User: The surface this binder covers is a mostly helical patch on a DUF7674 domain-containing protein from Hymenobacter.

Target sequence: MISPTHVKEFLVSHFPELAPELNVPENQHSLPRQLRIFAVFTQQAAEEGSLTTLKECLVVADLLRAEDEQLAHAIQNTYLRGLHFKQNAYSAQLARLLMPTQLYAVFARN

Starting minibinder: MAEKIRKAIEEGGGDPDIIVAAFLMLAEKEGLSIEEARKLAEKHFKDLPEVKEKAEEVLDEMEKN

This is the structural model for those sequences.
Amino acid sequence: MISPTHVKEFLVSHFPELAPELNVPENQHSLPRQLRIFAVFTQQAAEEGSLTTLKECLVVADLLRAEDEQLAHAIQNTYLRGLHFKQNAYSAQLARLLMPTQLYAVFARN
Amino acid sequence: MAEKIRKAIEEGGGDPDIIVAAFLMLAEKEGLSIEEARKLAEKHFKDLPEVKEKAEEVLDEMEKN
């Protein structure tokens, strides 16, 4: 079970390169700041064409969304809003192709 | 173009979603129309029926907009 207070550790376990930024004092106890960092990391993977990393990010986001109602709201309102996948027809299809079904349902409604 | 598509297939590691996503990013970078992308998918994915079917589904959805 992933509680809102353990999101940083969960993200670092999947993406160790986020540890320096997530462990900055301003970020390490703030769920919104942690999810904004994660959204930026996800968007960078998309822009760089790192599609395996991008898919892993989206799977992790869906896991967090499913664990807890507070996390579901944070994923919807912070993480997904930080993604820029609706800018053209091709980038919109990346979301459709790579997001788990329930995450995509939330993303498509935003 | 053929070599770039071949690389996208290799980097997908057998995952049709990633292969098609890589293909779409390439099509965008090259400025292809949907019809041009469809012809390339037909040519290069003919031996990968799951990938071809998914690519055609996505391109069909793009045309509805």

How do the two meet?

Reply: The target presents the leucines L51, L94, L97 and L98 and the aromatic Y90, alongside polar T52, K55, Q93 and R96. The binder lays helices 2 and 4 against this patch, and its D15 and D17 form salt bridges with the target's K55. Every structure and binding effect here is computed, and none of these binders has been made or tested.

User: Each round mutates the binder and compares the result with the working design, the best so far. Does V58I reduce affinity for the target?

Reply: No, it is predicted to raise it. On helix 4, valine touches the target's Q93 and L97, while the longer isoleucine keeps Q93 and trades L97 for R96. The binder's A21 also reaches target L51, and its E28 gains a hydrogen bond to the backbone of target S91, so the benefit may come from a small resettling of the interface. V58I enters the working design.

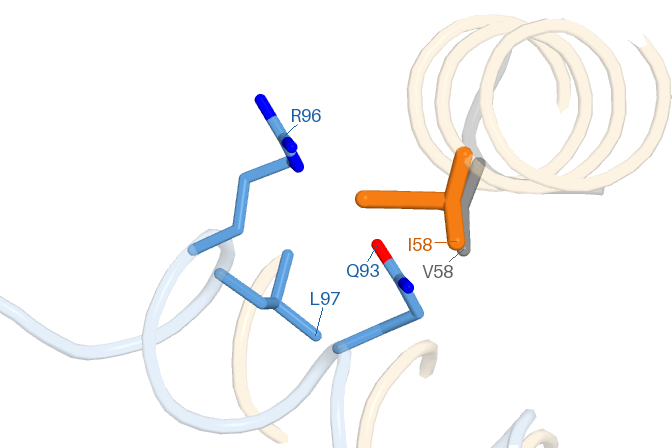
V58I near target Q93, R96 and L97, with the old side chain gray, the new one orange and target residues blue. Throughout, dashed lines are the polar contacts of just the one model drawn; the text goes by what most predictions agree on, which may be fewer bonds.

User: Which direction does binding move with M25H?

Reply: Downward, in the prediction. Methionine on helix 2 reaches the target's G49, L51 and L94, but the more polar histidine keeps only G49. The new contacts with target S91 and R96 also vanish. Lost hydrophobic contact may contribute in this background, and M25 stays.

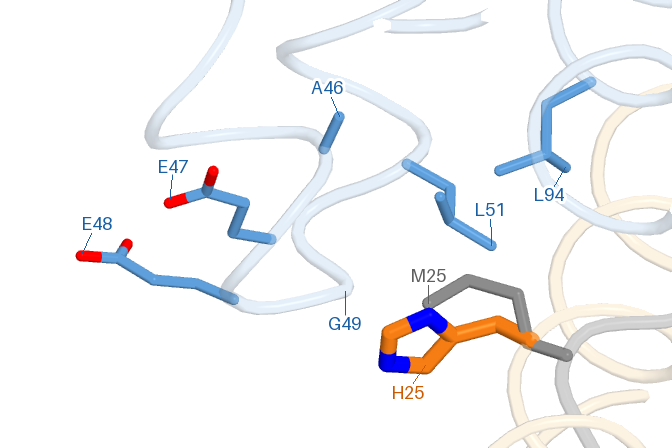
M25H beside target G49, L51 and L94.

User: Is binding enhanced by I18L?

Reply: No, it is predicted to be diminished. Both isomers touch the target's L51 and K55 from helix 2, so the local contacts explain little, though the binder's E28 loses its bond to target S91. I18 stays.

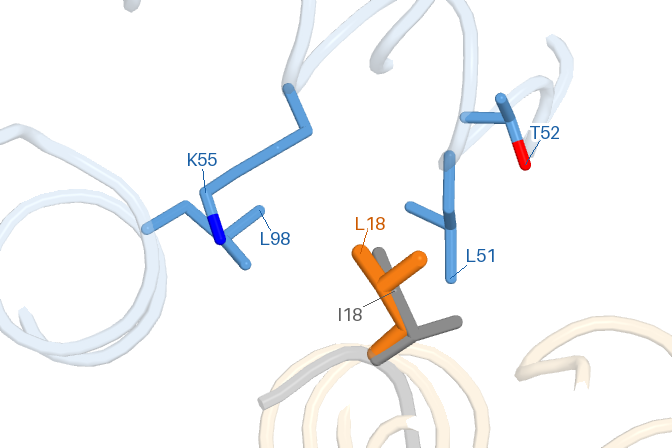
I18L among target L51, T52, K55 and L98.

User: Characterise the effect of M25H together with I58A.

Reply: Favourable: computed binding improves. Histidine again touches only the target's G49, and alanine keeps only Q93. The binder's D17 loses its salt bridge, and its I18 and A21 leave target L51. These losses don't explain a gain. Since H25 fares worse beside I58, the smaller A58 may let the helices settle in a way that suits histidine. Both mutations are carried forward.

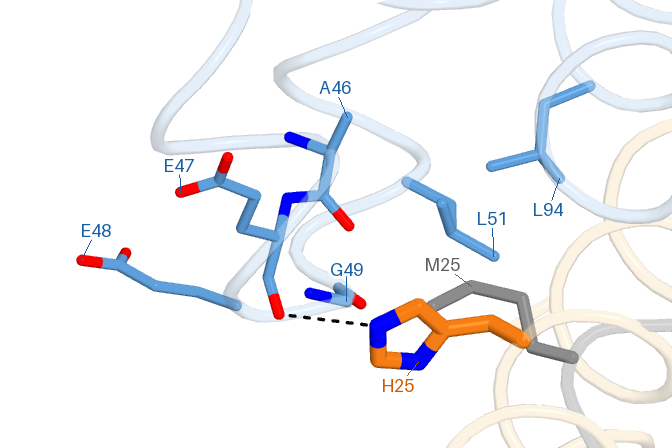
M25H, from the double mutant, near target G49, L51 and L94.

User: Verdict on A22K?

Reply: Predicted to be about neutral. Alanine on helix 2 only grazes the target's L51, while lysine rests against it. That added contact brings no clear benefit here, so A22 remains.

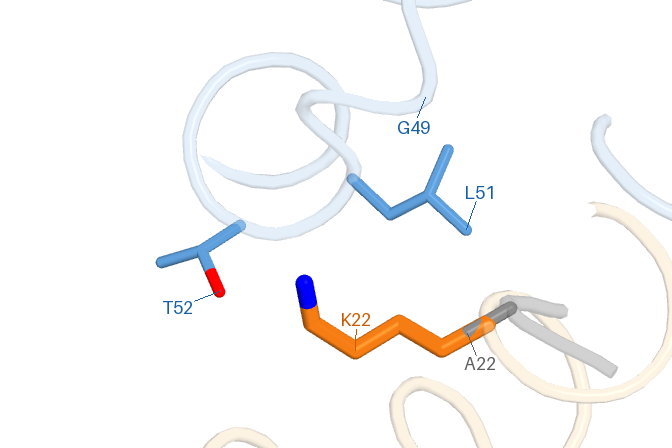
A22K next to target G49, L51 and T52.

User: How would A21V with I34L change engagement with the target?

Reply: The pair is expected to weaken it. A21 touches the target's L98, whereas valine also meets L51, Y90, L94 and L97. The binder's I18 regains target L51, but its H25 loses target G49. Valine may be crowding a tight spot, although I34L, on helix 3 with no lasting target contact, could share the blame. Neither is kept.

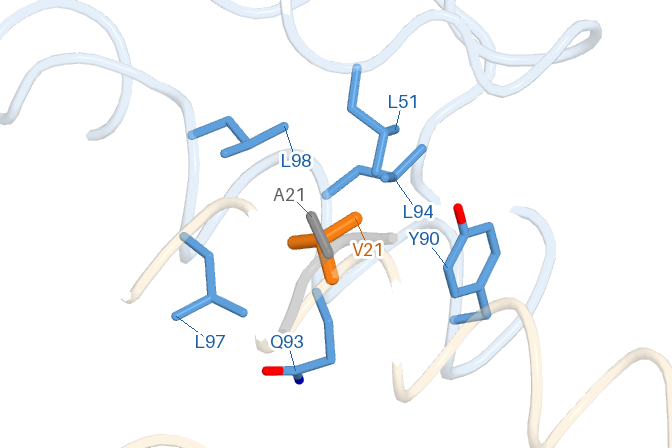
A21V surrounded by target L51, Y90, L94, L97 and L98.

User: Does combining D17G, A22W and H25R reduce affinity?

Reply: Yes, predicted affinity falls. Tryptophan leans on the target's L51, arginine adds Y90 to the G49 contact, and the binder's A21 gains a backbone hydrogen bond to that tyrosine. Glycine, like aspartate, only brushes target L97 and L98. It may loosen helix 2, but the three effects can't be separated, and all are dropped.

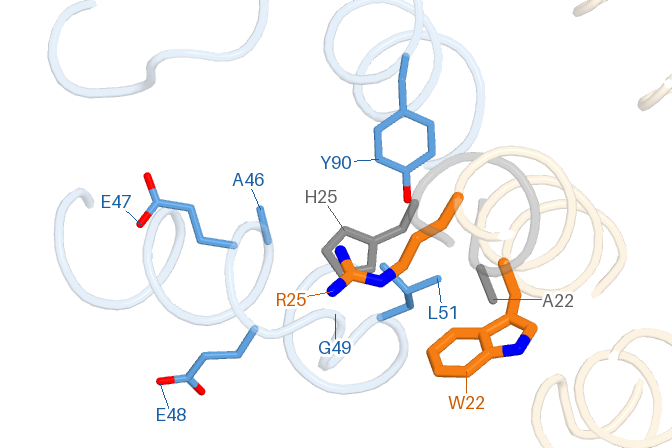
H25R and A22W near target G49, L51 and Y90.

User: Which way does binding move with V20I, L24I and L32I?

Reply: Sharply downward, as modelled. Position 20 still touches the target's L97, but position 24 loses Q93 while keeping Y90, and loop position 32 gives up its faint contact with Y90. Isoleucine branches close to the backbone and may fit poorly where leucine sits, though no single mutation is isolated. The working design stands.

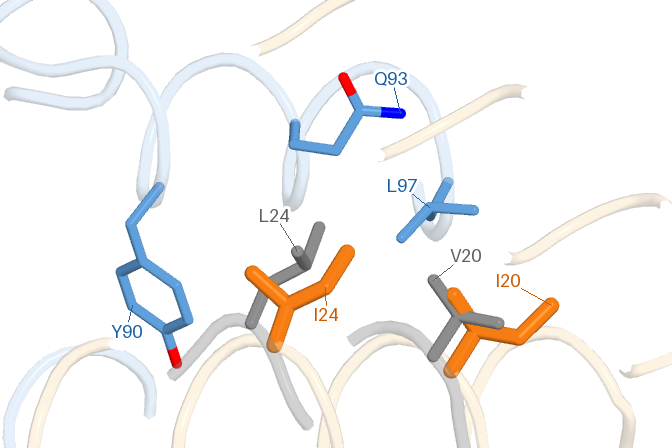
L24I and V20I facing target Y90, Q93 and L97.

User: Is binding enhanced by M62F?

Reply: No, it is predicted to be greatly diminished. Both side chains touch the target's A89, Y90 and Q93 from helix 4, so the contacts give no reason. A rigid ring may fail to fit where flexible methionine adapts. M62 stays.

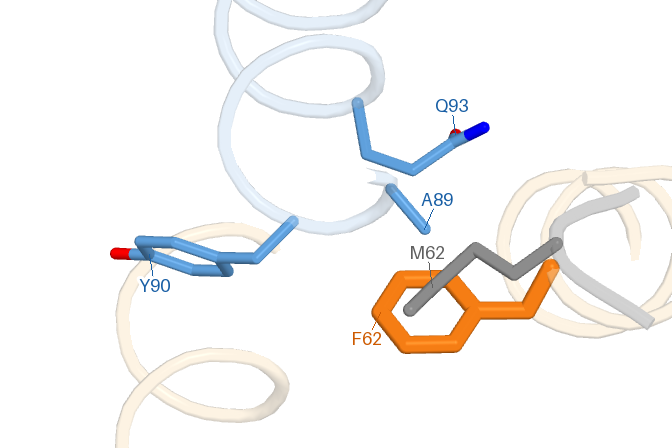
M62F against target A89, Y90 and Q93.

User: Characterise the effect of E11G.

Reply: Neutral: predicted binding is about the same. Glutamate on helix 1 only skims the target's G49 and T52, and glycine still skims T52. This side chain seems to contribute little, and the mutation isn't adopted.

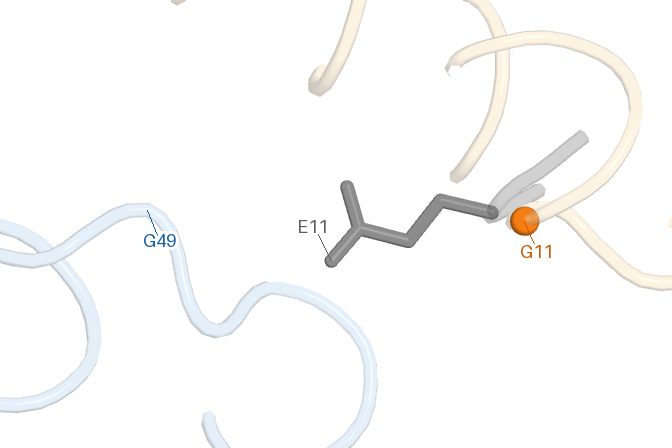
E11G near target G49.

User: Verdict on I18L, now that the working design carries H25 and A58?

Reply: Beneficial, by prediction. Here isoleucine touches only the target's K55, and leucine adds L51. In the earlier background isoleucine already reached L51, which may be why the same swap offers an advantage only now. L18 is carried forward.

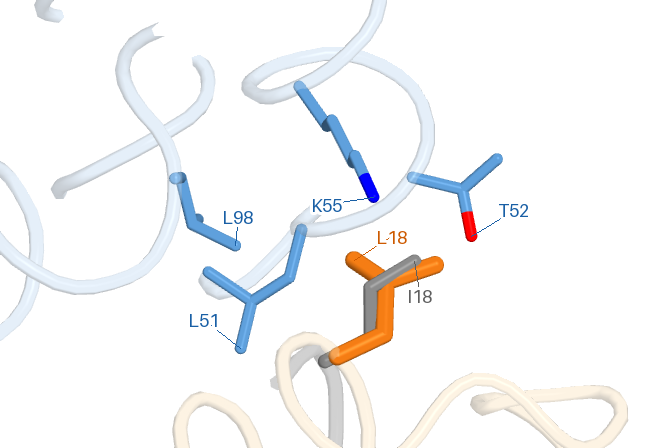
I18L beside target L51, T52 and K55.

User: How would A22K change engagement with L18 in place?

Reply: It is predicted to strengthen it. Lysine again turns a glancing contact with the target's L51 into a close one, plausibly through its long carbon chain. This time the binder's L18 also shifts from target K55 to T52, and its D17 settles against target L97. Positions 18 and 22 lie a helical turn apart and seem to cooperate. K22 is kept.

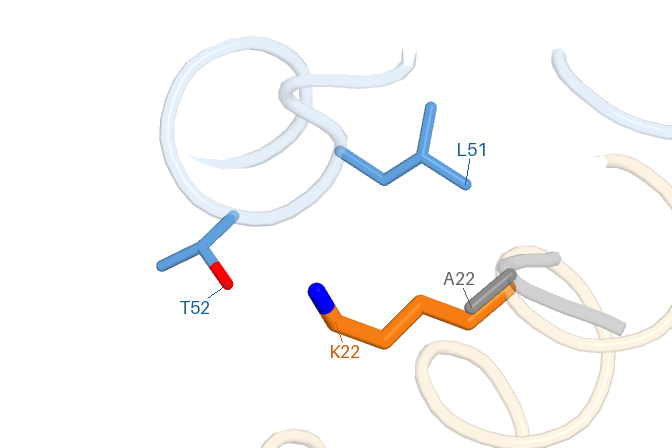
A22K alongside target L51 and T52.

User: Does D17R with A21F reduce affinity?

Reply: Yes, predicted affinity drops steeply. The original residues touch the target's L97 and L98 respectively, but the variant has no reliable placement, so its contacts are unknown. Phenylalanine may be too large for the space, or arginine may be repelled by the target's K55. Both are discarded.

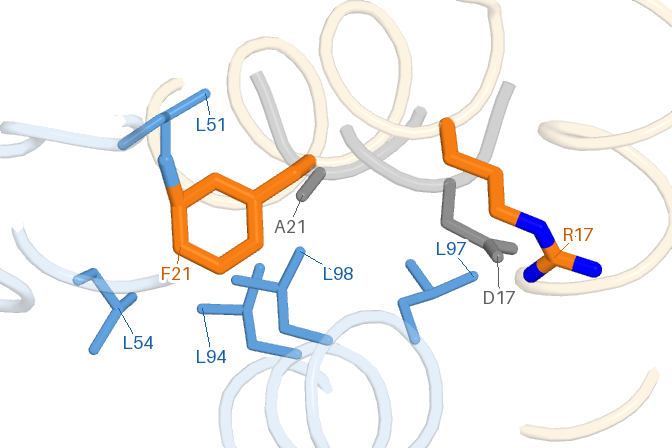
A21F and D17R near target L51, L94, L97 and L98.

User: Which direction does binding move with A8V, D17N and E56L?

Reply: Upward, in the prediction. Asparagine keeps aspartate's contact with the target's L97 and adds a hydrogen bond to its backbone. The binder's L24 gains contact with target Q93, and its E61 hydrogen bonds to that glutamine. Positions 8 and 56, on helices 1 and 4, have no consistent target contact before or after. This round can't assign credit, and all three join the working design.

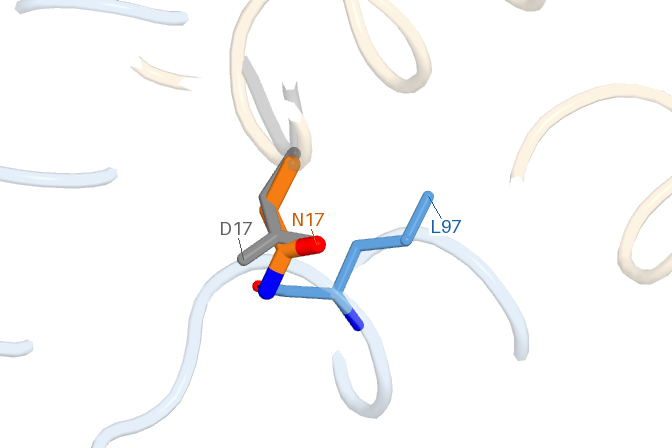
D17N beside target L97.

User: Is binding enhanced by A21D?

Reply: No, it is expected to be severely diminished. Alanine sits against the target's L98, while the aspartate variant can't be placed with any certainty. Burying a charge among leucines is probably costly. A21 stays.

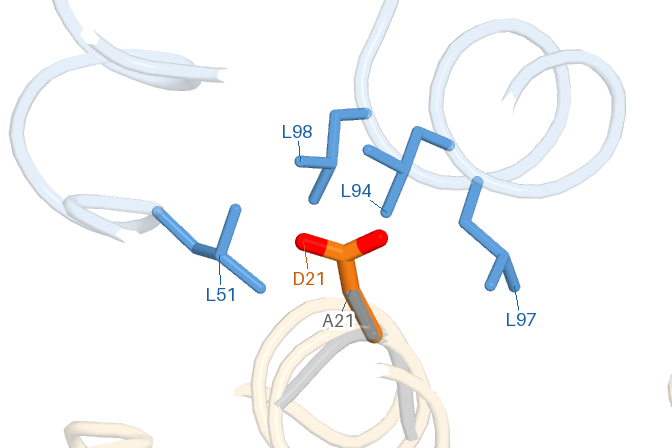
A21D, laid onto the earlier design's pose, among target L51, L94, L97 and L98.

User: Characterise the effect of the reversion N17D.

Reply: Neutral: computed binding hardly changes. Aspartate still touches the target's L97 but loses the backbone hydrogen bond, which therefore seems to matter little. That points to A8V, E56L or both as the source of the earlier gain, perhaps through the binder's own fold. N17 remains.

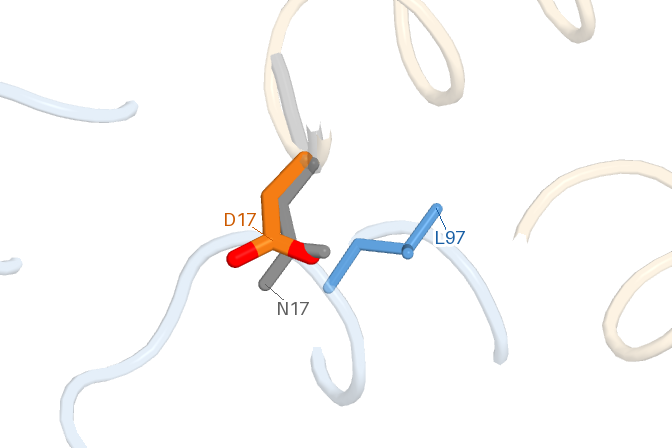
N17D next to target L97.

User: Verdict on K22R?

Reply: Roughly neutral, as predicted. In the working design, lysine touches the target's L51 and hydrogen bonds to T52. Arginine keeps only the L51 contact, suggesting that the long side chain matters more than the bond. K22 remains.

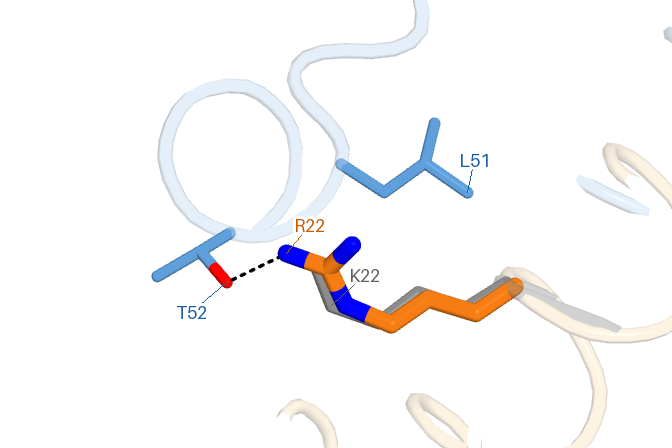
K22R near target L51 and T52.

User: How would D15S with V20I change engagement?

Reply: They are predicted to weaken it. In the loop before helix 2, serine replaces the salt bridge to the target's K55 with a hydrogen bond, while position 20 still touches target L97. Losing the charge pair is a plausible cause, but V20I also appears in an earlier losing combination and can't be cleared. Neither is kept.

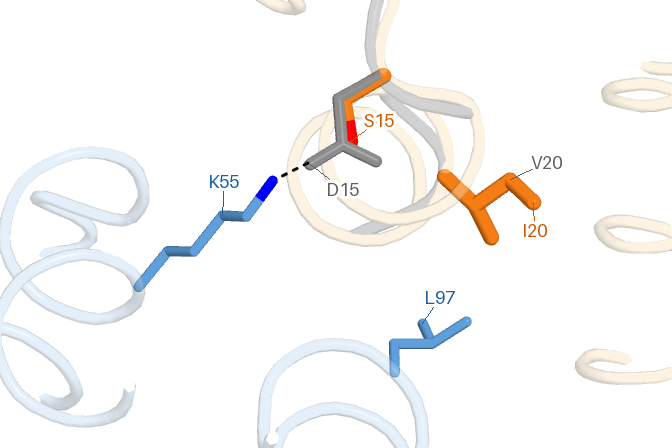
V20I and D15S with target L97 and K55.

User: Which design comes out best overall?

Reply: The working design carrying A8V, D17N, I18L, A22K, M25H, E56L and V58A. It is predicted to bind far better than the start, with a confidently modelled interface.

Final sequence: MAEKIRKVIEEGGGDPNLIVAKFLHLAEKEGLSIEEARKLAEKHFKDLPEVKEKALEALDEMEKN

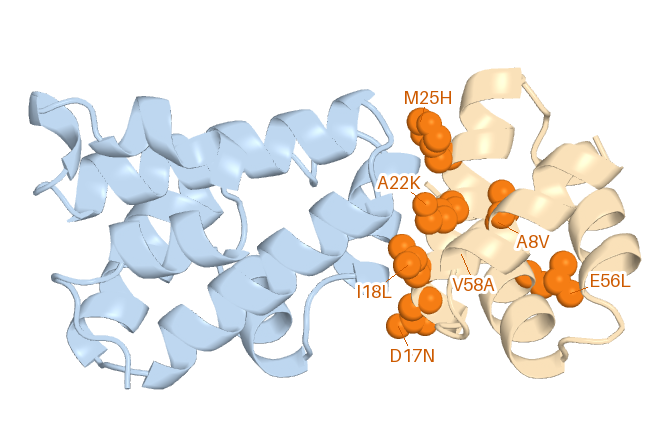
The whole final complex, with the target pale blue, the binder pale orange and side chains that differ from the start as orange spheres.

User: What does this target want from a binder?

Reply: The predictions favour a close fit of helix 2 over the target's leucines. Binder position 21, facing L98, does best as alanine, with V20 against target L97. Leucine at 18 and a long lysine or arginine at 22 cover target L51. Around the target's Y90, the favoured binder has L24, H25, E28 and a flexible M62. In the final model H25 also touches target G49 and L51 and hydrogen bonds to Y90, but it is favoured only in combination with the small A58.

At the edges, the models pair acidic binder residues with the target's positive charges: D15 with K55, and E57 and E61 with R96, though the two glutamates are never varied. Binder position 17 accepts aspartate or asparagine.

The predictions argue most directly against aspartate at 21 and phenylalanine at 62. Larger residues at 21, isoleucine at 20, 24 or 32, and serine at 15 look unfavourable too, but only on evidence from combined mutations. Extra contacts alone don't ensure better predicted binding, and a mutation that fails in one background can help once other positions change.